# Designing a minibinder for Entomobacter blattae dUTP diphosphatase

Target, dUTP diphosphatase: MKLTQEHAGGYSMKLKIQTLPHYDLRTWGLPSYGSDGAAGFDLRAAFDIKKQYLHVSDPDLMSVLYGNDKRQSKALLKDAYLNIFADCTTVFGSGICIEVPTGYELQIRSRSGKGINDGLIITHGVGTIDSDYRGEIMIAIRNISNKTRNIFYGEKIAQAILAPIYRAEWEQTTTLTETQRGQNGFGSTGI

Starting binder: SKMKEELREFIKKIFGEDFDEKLFDKEYDEFIEEPRKSFQKNLTKEELFEWGALYLIVSFEEYLQ

In silico complex, binder last:
Amino acid sequence: MKLTQEHAGGYSMKLKIQTLPHYDLRTWGLPSYGSDGAAGFDLRAAFDIKKQYLHVSDPDLMSVLYGNDKRQSKALLKDAYLNIFADCTTVFGSGICIEVPTGYELQIRSRSGKGINDGLIITHGVGTIDSDYRGEIMIAIRNISNKTRNIFYGEKIAQAILAPIYRAEWEQTTTLTETQRGQNGFGSTGI
Amino acid sequence: SKMKEELREFIKKIFGEDFDEKLFDKEYDEFIEEPRKSFQKNLTKEELFEWGALYLIVSFEEYLQ
């Protein structure tokens, strides 16, 4: 593993990334950090027509399907969106695959604006992308609000943080060292 | 099924000589499972046909490249 200091905000690593056909590389470029100090890069909803029925607002959809419109079928994605019903989970493709280096994970986290303003959270808290996963990064969003929410093609819906991990090696014991916390957890009383 | 045959004729009309029966059957069989996989079981007939048509068009476009 090679670490370089290429920004005033910290270290960076070179990771291999593959964009899938439903990722709009021309329009979006590769995933980016929102600022020099951002901890994570943004993930976009990259819909795949073959994986989900999409709401498409184009009134001439049949003309496209019948070949009377010169637009390719994928051009319909630009106006596509999905509903996330209240108290439901919806899974989104990101359109990217990343080779995470050994000793690291990608953490998939909500964006604060989506969580605070729209009630859209990562279903399982924080997603974990293991270093041996090569599939499309999938984003599971839960709508904890009481309203249906819409997510549009290309909308930034989550972020990813590259984080080092350490594996535990166990040393079994019958005793542990004493501390003032002891066996008290969950903000215990301390009595 | 009635929808499968409607889709077959629709896709034949679009691709003409490039239509492939084995590809159609394979991709239709994969498509019909997608509503369950995506948690979208409550689509209308019209929505299913629209999705199926787009699914198959994309599949044939990819095959012919």
């Amino acid at each position: 593993m090679k670490l370089t200091q290429e920004h005033a905000g910290g270290y960076s690593m070179k990771l291999k990334i593959q964009t899938l056909p439903h990722y709009d590389l021309r329009t979006w470029g590769l995933p980016s950090y929102g600022s020099d100090g951002a901890a994570g890069f943004d993930l976009r909803a990259a819909f795949d027509i073959k994986k989900q029925y999409l709401h498409v607002s184009d009134p001439d959809l049949m003309s496209v399907l019948y070949g009377n419109d010169k637009r390719q079928s994928k051009a319909l994605l630009k106006d596509a969106y999905l509903n996330i019903f209240a108290d439901c989970t919806t899974v989104f493709g990101s359109g990217i695959c990343i080779e995470v280096p050994t000793g690291y994970e990608l953490q998939i986290r909500s964006r604060s604006g989506k969580g605070i303003n729209d009630g859209l959270i990562i279903t399982h808290g924080v997603g974990t992308i293991d270093s041996d996963y090569r599939g499309e990064i999938m984003i599971a969003i839960r709508n904890i609000s009481n309203k249906t929410r819409n997510i549009f093609y290309g909308e930034k819906i989550a972020q990813a943080i590259l984080a080092p991990i350490y594996r535990a090696e166990w040393e079994q014991t019958t005793t542990l060292t004493e501390t003032q916390r002891g066996q008290n957890g969950f903000g215990s009383t301390g009595i | 099924s009635k929808m499968k045959e409607e889709l077959r004729e629709f896709i034949k009309k679009i691709f003409g000589e490039d239509f492939d029966e084995k590809l159609f059957d394979k991709e239709y069989d994969e498509f019909i499972e997608e509503p369950r996989k995506s948690f979208q079981k409550n689509l209308t007939k019209e929505e299913l046909f629209e999705w199926g048509a787009l699914y198959l068009i994309v599949s044939f476009e990819e095959y012919l490249q």

All structures and binding changes here were computed predictions, not measurements.

## Glutamate 50 to methionine, glutamate 61 to leucine

Predicted affinity for this design fell sharply. In binder helix 3, Glu50 had hydrogen-bonded to target Tyr53, and Glu61 to target Ser73. Neither hydrophobic replacement suited those bonds, and no reliable complex emerged.

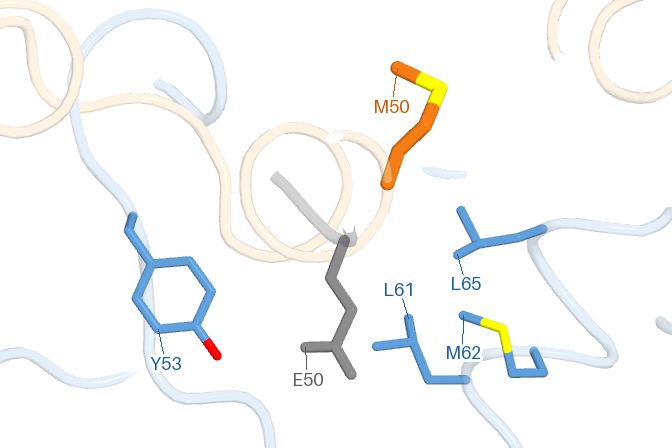
Glutamate 50 to methionine on the earlier pose near target Tyr53 and Leu61, with the old side chain gray, the new orange and target residues blue. Throughout, dashed lines are the polar contacts of just the one model drawn; the discussion ignores those that don't recur across predictions.

## Tyrosine 55 to alanine

With alanine at 55, modelled binding suffered badly. The helix 3 tyrosine had rested against target Lys50, and without it the binder's placement became uncertain. The ring probably supplied a surface for the lysine's long hydrocarbon stem that a methyl group could not.

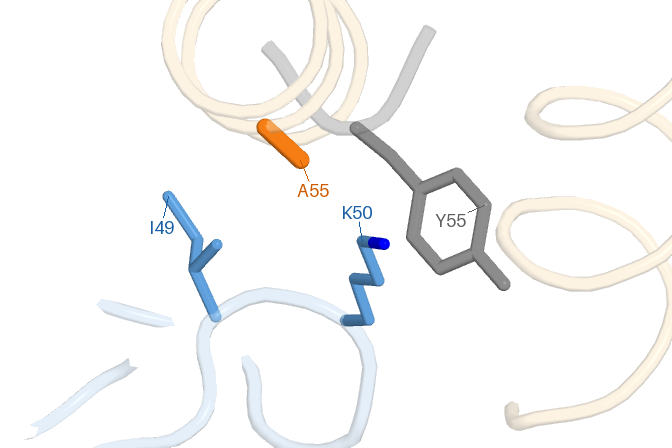
Tyrosine 55 to alanine beside target Ile49 and Lys50.

## Glutamine 40 to leucine, leucine 43 to tyrosine, glutamate 50 to methionine, glutamate 61 to histidine

Built from the incumbent, still the starting binder, this design was predicted to be far weaker. Binder loop residues Gln40 and Leu43 had lain against target Tyr53, with Gln40 also hydrogen-bonding to its backbone. Both glutamates changed too, so the failure to dock convincingly could not be assigned to one mutation.

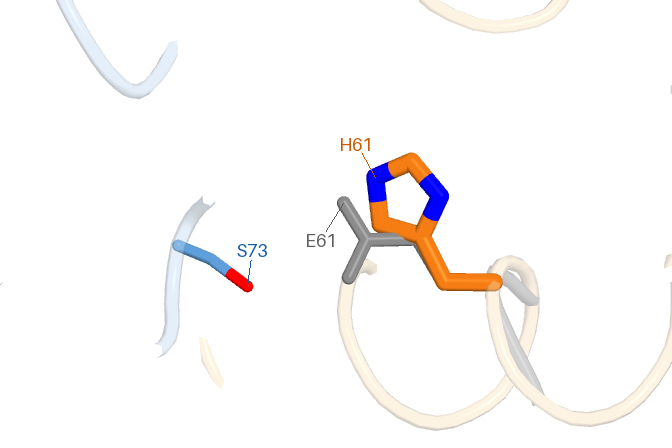
Glutamate 61 to histidine on the earlier pose, near target Ser73.

## Glutamate 47 to threonine, glutamate 62 to tyrosine

This pair was predicted to be strongly affinity-lowering. In binder helix 3, Glu47 had touched target Tyr53, and Glu62 had formed a salt bridge with target Lys50. No trustworthy complex remained, perhaps because threonine was too short or tyrosine lacked the charge.

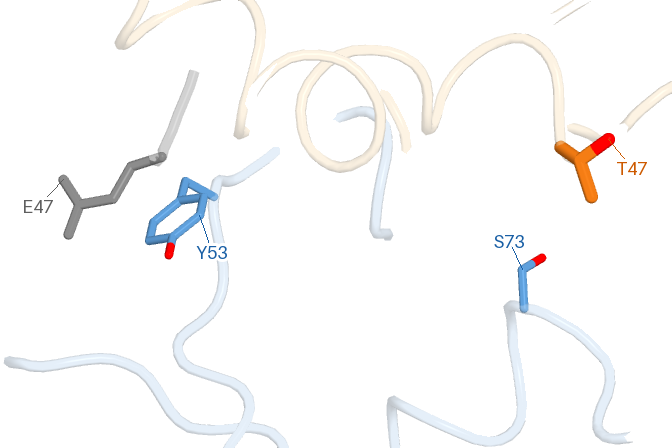
Glutamate 47 to threonine on the earlier pose, with target Tyr53 and Ser73.

## Alanine 53 to valine

On this prediction, valine at 53 would make binding much weaker. Binder Ala53 had no consistent target contact, so lost contacts did not explain why docking became unreliable. Branched valine may have crowded the site or destabilized helix 3.

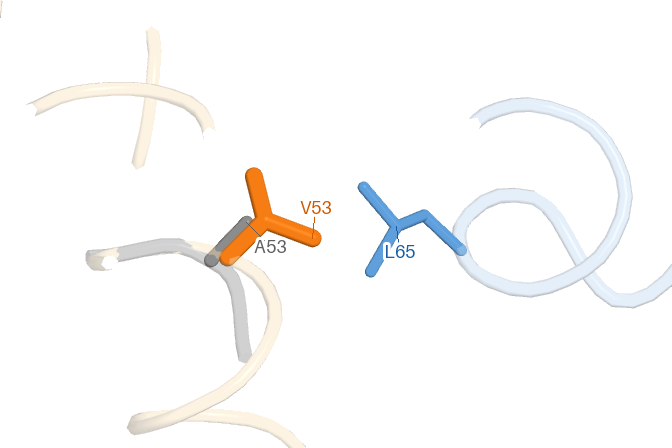
Alanine 53 to valine on the earlier pose, near target Leu65.

## Glutamate 47 to alanine, glutamate 50 to isoleucine

Modelled in complex, this design seemed a far weaker binder, and its placement was doubtful. Both glutamates had engaged target Tyr53. Alanine offered less reach, and isoleucine could not keep the hydrogen bond.

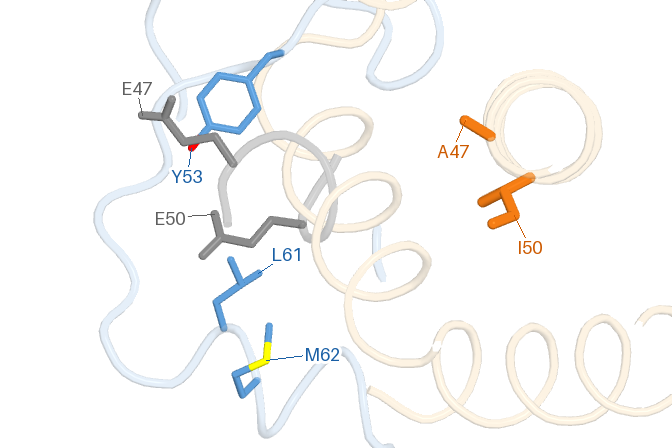
Glutamate 47 to alanine and glutamate 50 to isoleucine on the earlier pose, near target Tyr53, Leu61 and Met62.

## Glutamate 47 to glutamine

Predicted affinity for the glutamine variant rose, and it became the incumbent. Gln47 lay against target Tyr53 as glutamate had. Elsewhere, binder Phe39 gained contact with target Val91, and binder Glu50 with target Leu65. A neutral amide of the same length may have sat more comfortably beside the aromatic ring.

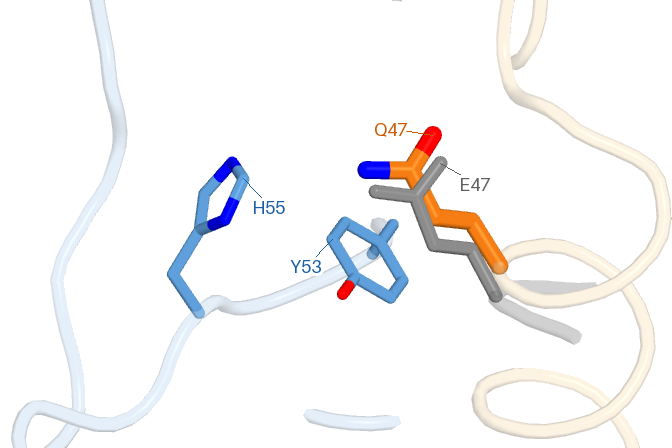
Glutamate 47 to glutamine beside target Tyr53 and His55.

## Phenylalanine 10 to leucine, isoleucine 14 to arginine, arginine 36 to lysine, valine 58 to alanine

With these mutations, modelled binding improved, and all were carried forward. In binder helix 1, Arg14 kept isoleucine's contacts with target Lys70 and added hydrogen bonds to the backbone of target Val64, Asp69 and Arg71. Arginine's long, donor-rich side chain suited exposed backbone carbonyls, though its contribution was not isolated here.

Binder Leu10 kept target Leu65 but released Tyr66, and binder Ala58 kept target Lys50 but released Ile49. Binder position 36 lost a glancing contact with target Lys51. The binder also shifted, moving its Phe39 onto target Lys51 and Gln52 and breaking its Glu27 salt bridge to target Lys50.

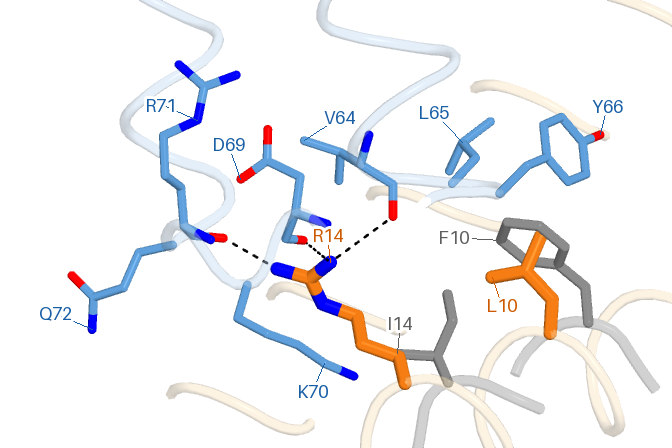
Isoleucine 14 to arginine and phenylalanine 10 to leucine, near target Val64, Leu65, Tyr66 and Asp69 through Arg71.

## Arginine 14 to tryptophan, lysine 37 to glutamine, tyrosine 55 to glutamine, serine 59 to proline

Built from the new incumbent, this design was computed to be much the weaker binder, with no dependable pose. Binder Lys37 had only grazed target Lys51. The other mutations removed Arg14's side-chain hydrogen bonds, along with the Tyr55 ring and Ser59 hydroxyl that held target Lys50. Proline may also have distorted helix 3.

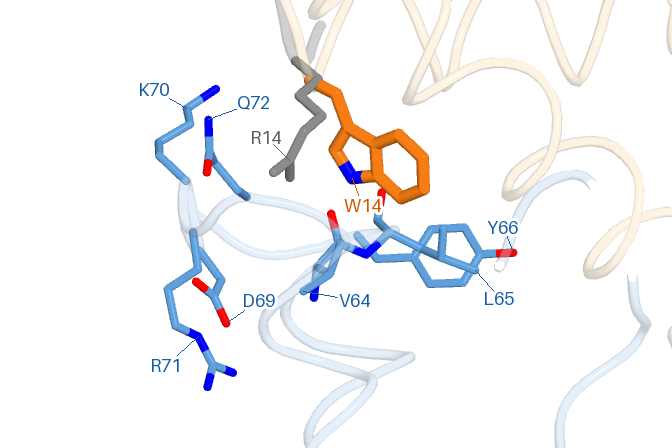
Arginine 14 to tryptophan on the earlier pose, near target Val64, Asp69, Lys70 and Arg71.

## Alanine 58 to leucine, glutamate 61 to arginine

These mutations were predicted to lower affinity greatly. Binder Ala58 had sat against target Lys50, while binder Glu61 touched target Gln72 and hydrogen-bonded to Ser73's side chain and backbone. Added bulk or the loss of an acceptor could explain the uncertain docking.

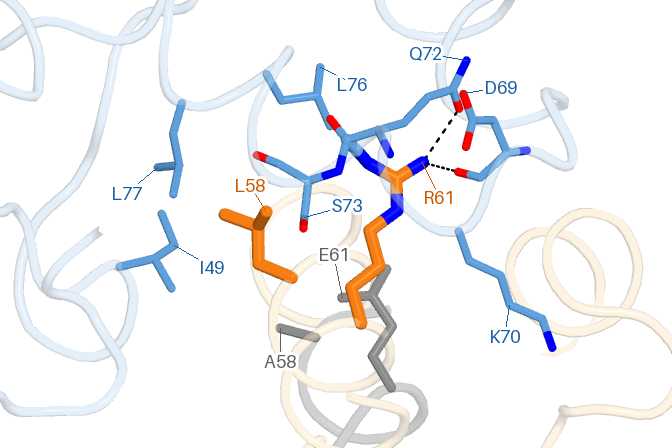
Alanine 58 to leucine and glutamate 61 to arginine, near target Ile49, Gln72 and Ser73.

## Phenylalanine 39 to glutamine, phenylalanine 49 to tyrosine, alanine 58 to isoleucine, glutamate 61 to threonine

On this prediction, the combination would make binding far weaker. Binder Phe39 had covered target Lys51 and Gln52, while binder Phe49 only brushed target Tyr66. Position 58 grew again, and Thr61 may have been too short to reach target Ser73. No credible complex was available to separate these effects.

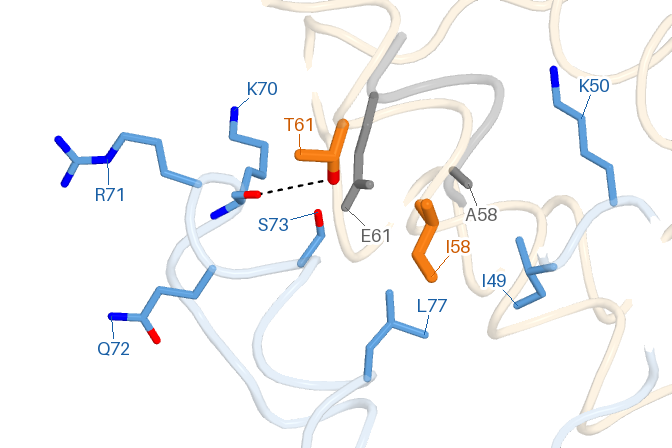
Alanine 58 to isoleucine and glutamate 61 to threonine, near target Ile49, Lys50 and Ser73.

## Leucine 10 to alanine, phenylalanine 39 to leucine, glutamate 61 to lysine, glutamate 62 to serine

In the model, this design seemed about as strong as the incumbent, which was retained. It docked differently. Binder Ala10 left target Leu65, and binder Ser62 gave up the salt bridge to target Lys50, merely grazing Ser63. Binder Lys61 traded target Gln72 and Ser73 for a salt bridge with Asp60.

Binder Leu39 kept target Lys51 and Gln52, added Val91 and Met138, and formed a backbone hydrogen bond with Val91. The new contacts apparently offset the losses.

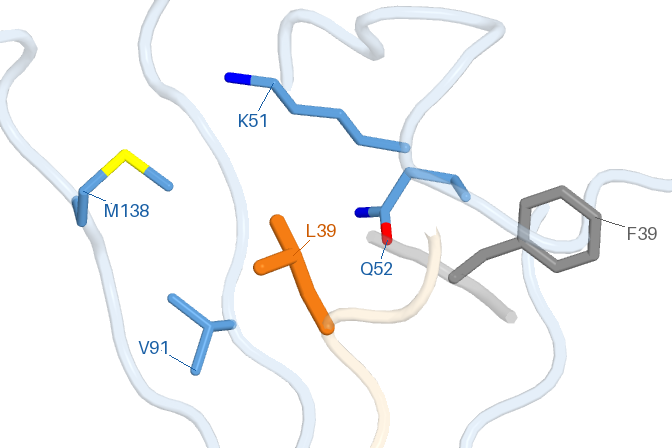
Phenylalanine 39 to leucine near target Lys51, Gln52, Val91 and Met138, with the old binder overlaid on the new pose.

## Leucine 54 to isoleucine, tyrosine 55 to isoleucine, serine 59 to proline, glutamate 61 to arginine

Predicted affinity for this design dropped steeply, and its position on the target was unresolved. Binder Leu54 had nestled against target Ile49, Leu61 and Leu76, while the other positions held target Lys50 and Ser73. Besides altering these contacts, branched side chains and a proline plausibly destabilized helix 3.

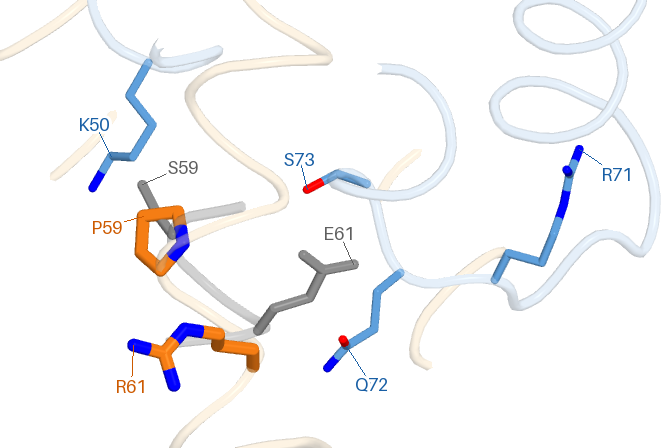
Serine 59 to proline and glutamate 61 to arginine on the earlier pose, near target Lys50, Gln72 and Ser73.

## Glutamate 21 to aspartate, proline 35 to histidine

With this pair, modelled binding improved greatly, giving a new incumbent. Neither helix 2 position contacted the target consistently, before or after. However, binder Glu27 regained its salt bridge to target Lys50, and binder Glu34 formed one with target Lys51. Binder Phe39 left target Lys51 and Gln52, and binder Trp51 left target Lys50.

The effect seemed indirect. Removing proline may have let helix 2 present its acidic residues better, but neither mutation was tried alone.

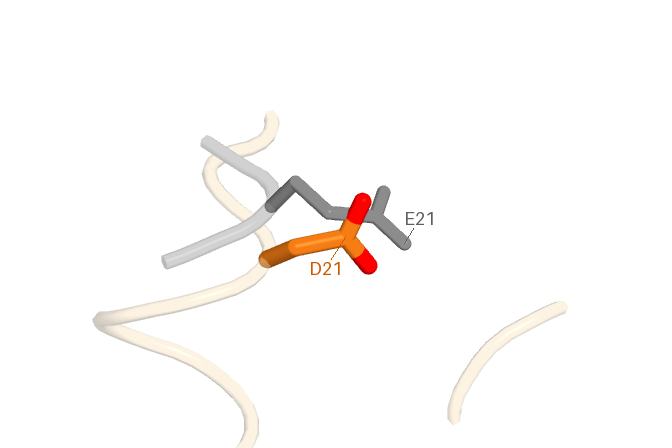
Glutamate 21 to aspartate, with no target residue close enough to draw.

## Arginine 14 to methionine, glutamate 34 to leucine

Built from that incumbent, this design was predicted to bind far more weakly. Met14 lost arginine's hold on target Val64 and Asp69 through Arg71. Leu34 still touched target Lys51 but could not form a salt bridge. Binder Glu27's salt bridge and binder Trp51's hydrogen bond to target Ile49 also disappeared, suggesting that greasy contact did not replace polar anchoring.

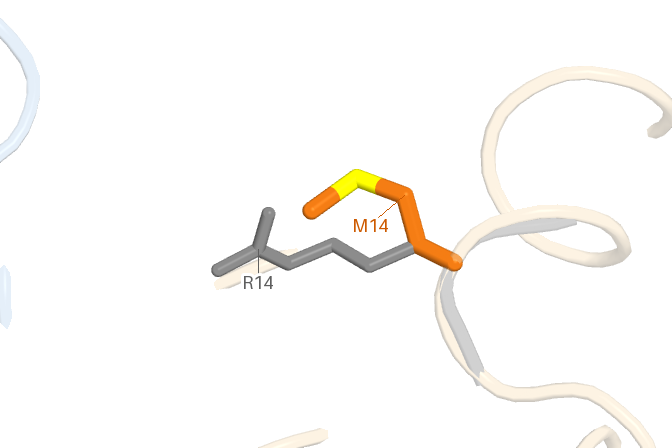
Arginine 14 to methionine, with the old binder overlaid on the new pose and no target residue close enough to draw.

## Glutamate 50 to proline

Proline at 50 was computed to be affinity-lowering. Binder Glu50 had rested on target Leu61, whereas proline only skimmed target Tyr53, Leu61 and Leu65. Binder Leu10 slid from target Leu65 to Tyr66, and binder Glu27 lost its salt bridge. Proline's short reach and strain on helix 3 were plausible causes.

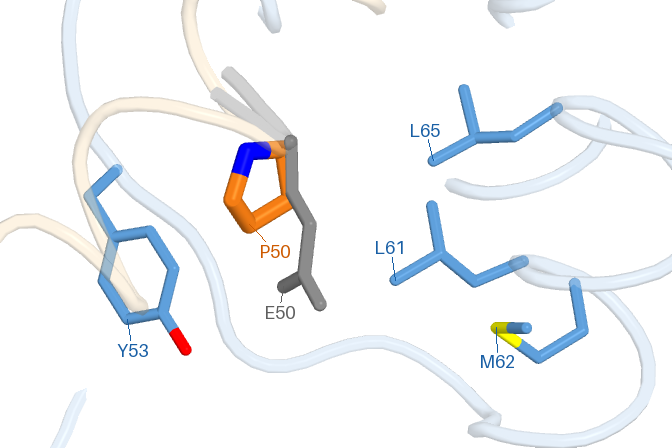
Glutamate 50 to proline near target Tyr53, Leu61, Met62 and Leu65.

## Arginine 14 to tyrosine

On this prediction, tyrosine at 14 would make binding weaker. It preserved the contacts with target Lys70 and a hydrogen bond to the backbone of target Arg71, but lost those to Val64 and Asp69. A hydroxyl apparently could not match arginine's spread of donors, even though binder Glu50 regained its hydrogen bond to target Tyr53.

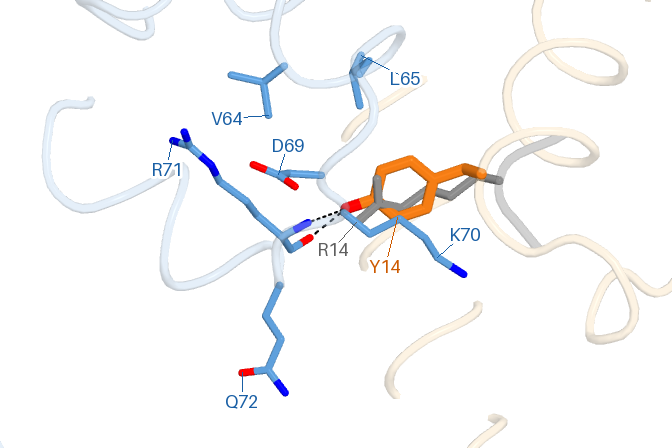
Arginine 14 to tyrosine near target Val64, Asp69, Lys70 and Arg71.

## The final design and what the target favored

The best design came from adding Asp21 and His35 to the earlier Gln47, Leu10, Arg14, Lys36 and Ala58. It had a confidently modelled interface and was predicted to bind far better than the start.

Final binder: SKMKEELRELIKKRFGEDFDDKLFDKEYDEFIEEHKKSFQKNLTKEQLFEWGALYLIASFEEYLQ

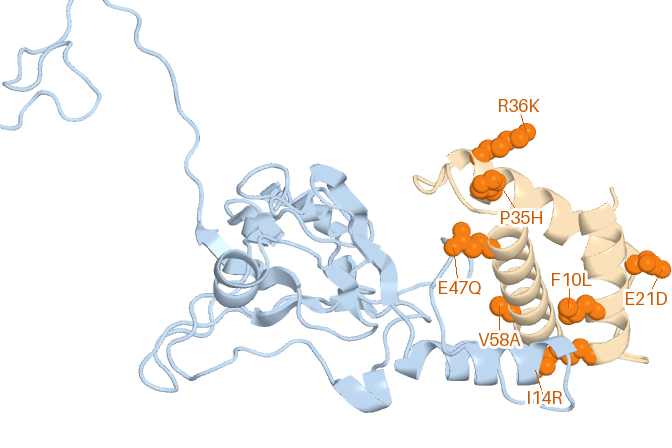
The final complex, with the target pale blue, the binder pale orange and the side chains changed from the start as orange spheres.

The predictions favored surrounding target Lys50 with binder acids at 27 and 62, a hydroxyl at 59, an aromatic ring at 55 and a small residue at 58. Binder Glu34 paired with target Lys51. Binder Gln40, Leu43 and Trp51 enclosed target Tyr53, alongside position 47, where glutamine did better than glutamate.

They also favored arginine at binder 14 for the backbone of target Val64, Asp69 and Arg71. In this pose, binder Glu61 suited target Ser73, although it was never mutated alone. Binder Leu10, Glu50, Ala53 and Leu54 covered the hydrophobic patch of target Leu61, Leu65 and Leu76.

The predictions argued against removing the binder's ring at 55, enlarging Ala53 to valine, putting proline in helix 3, or trading polar anchors for hydrophobic side chains.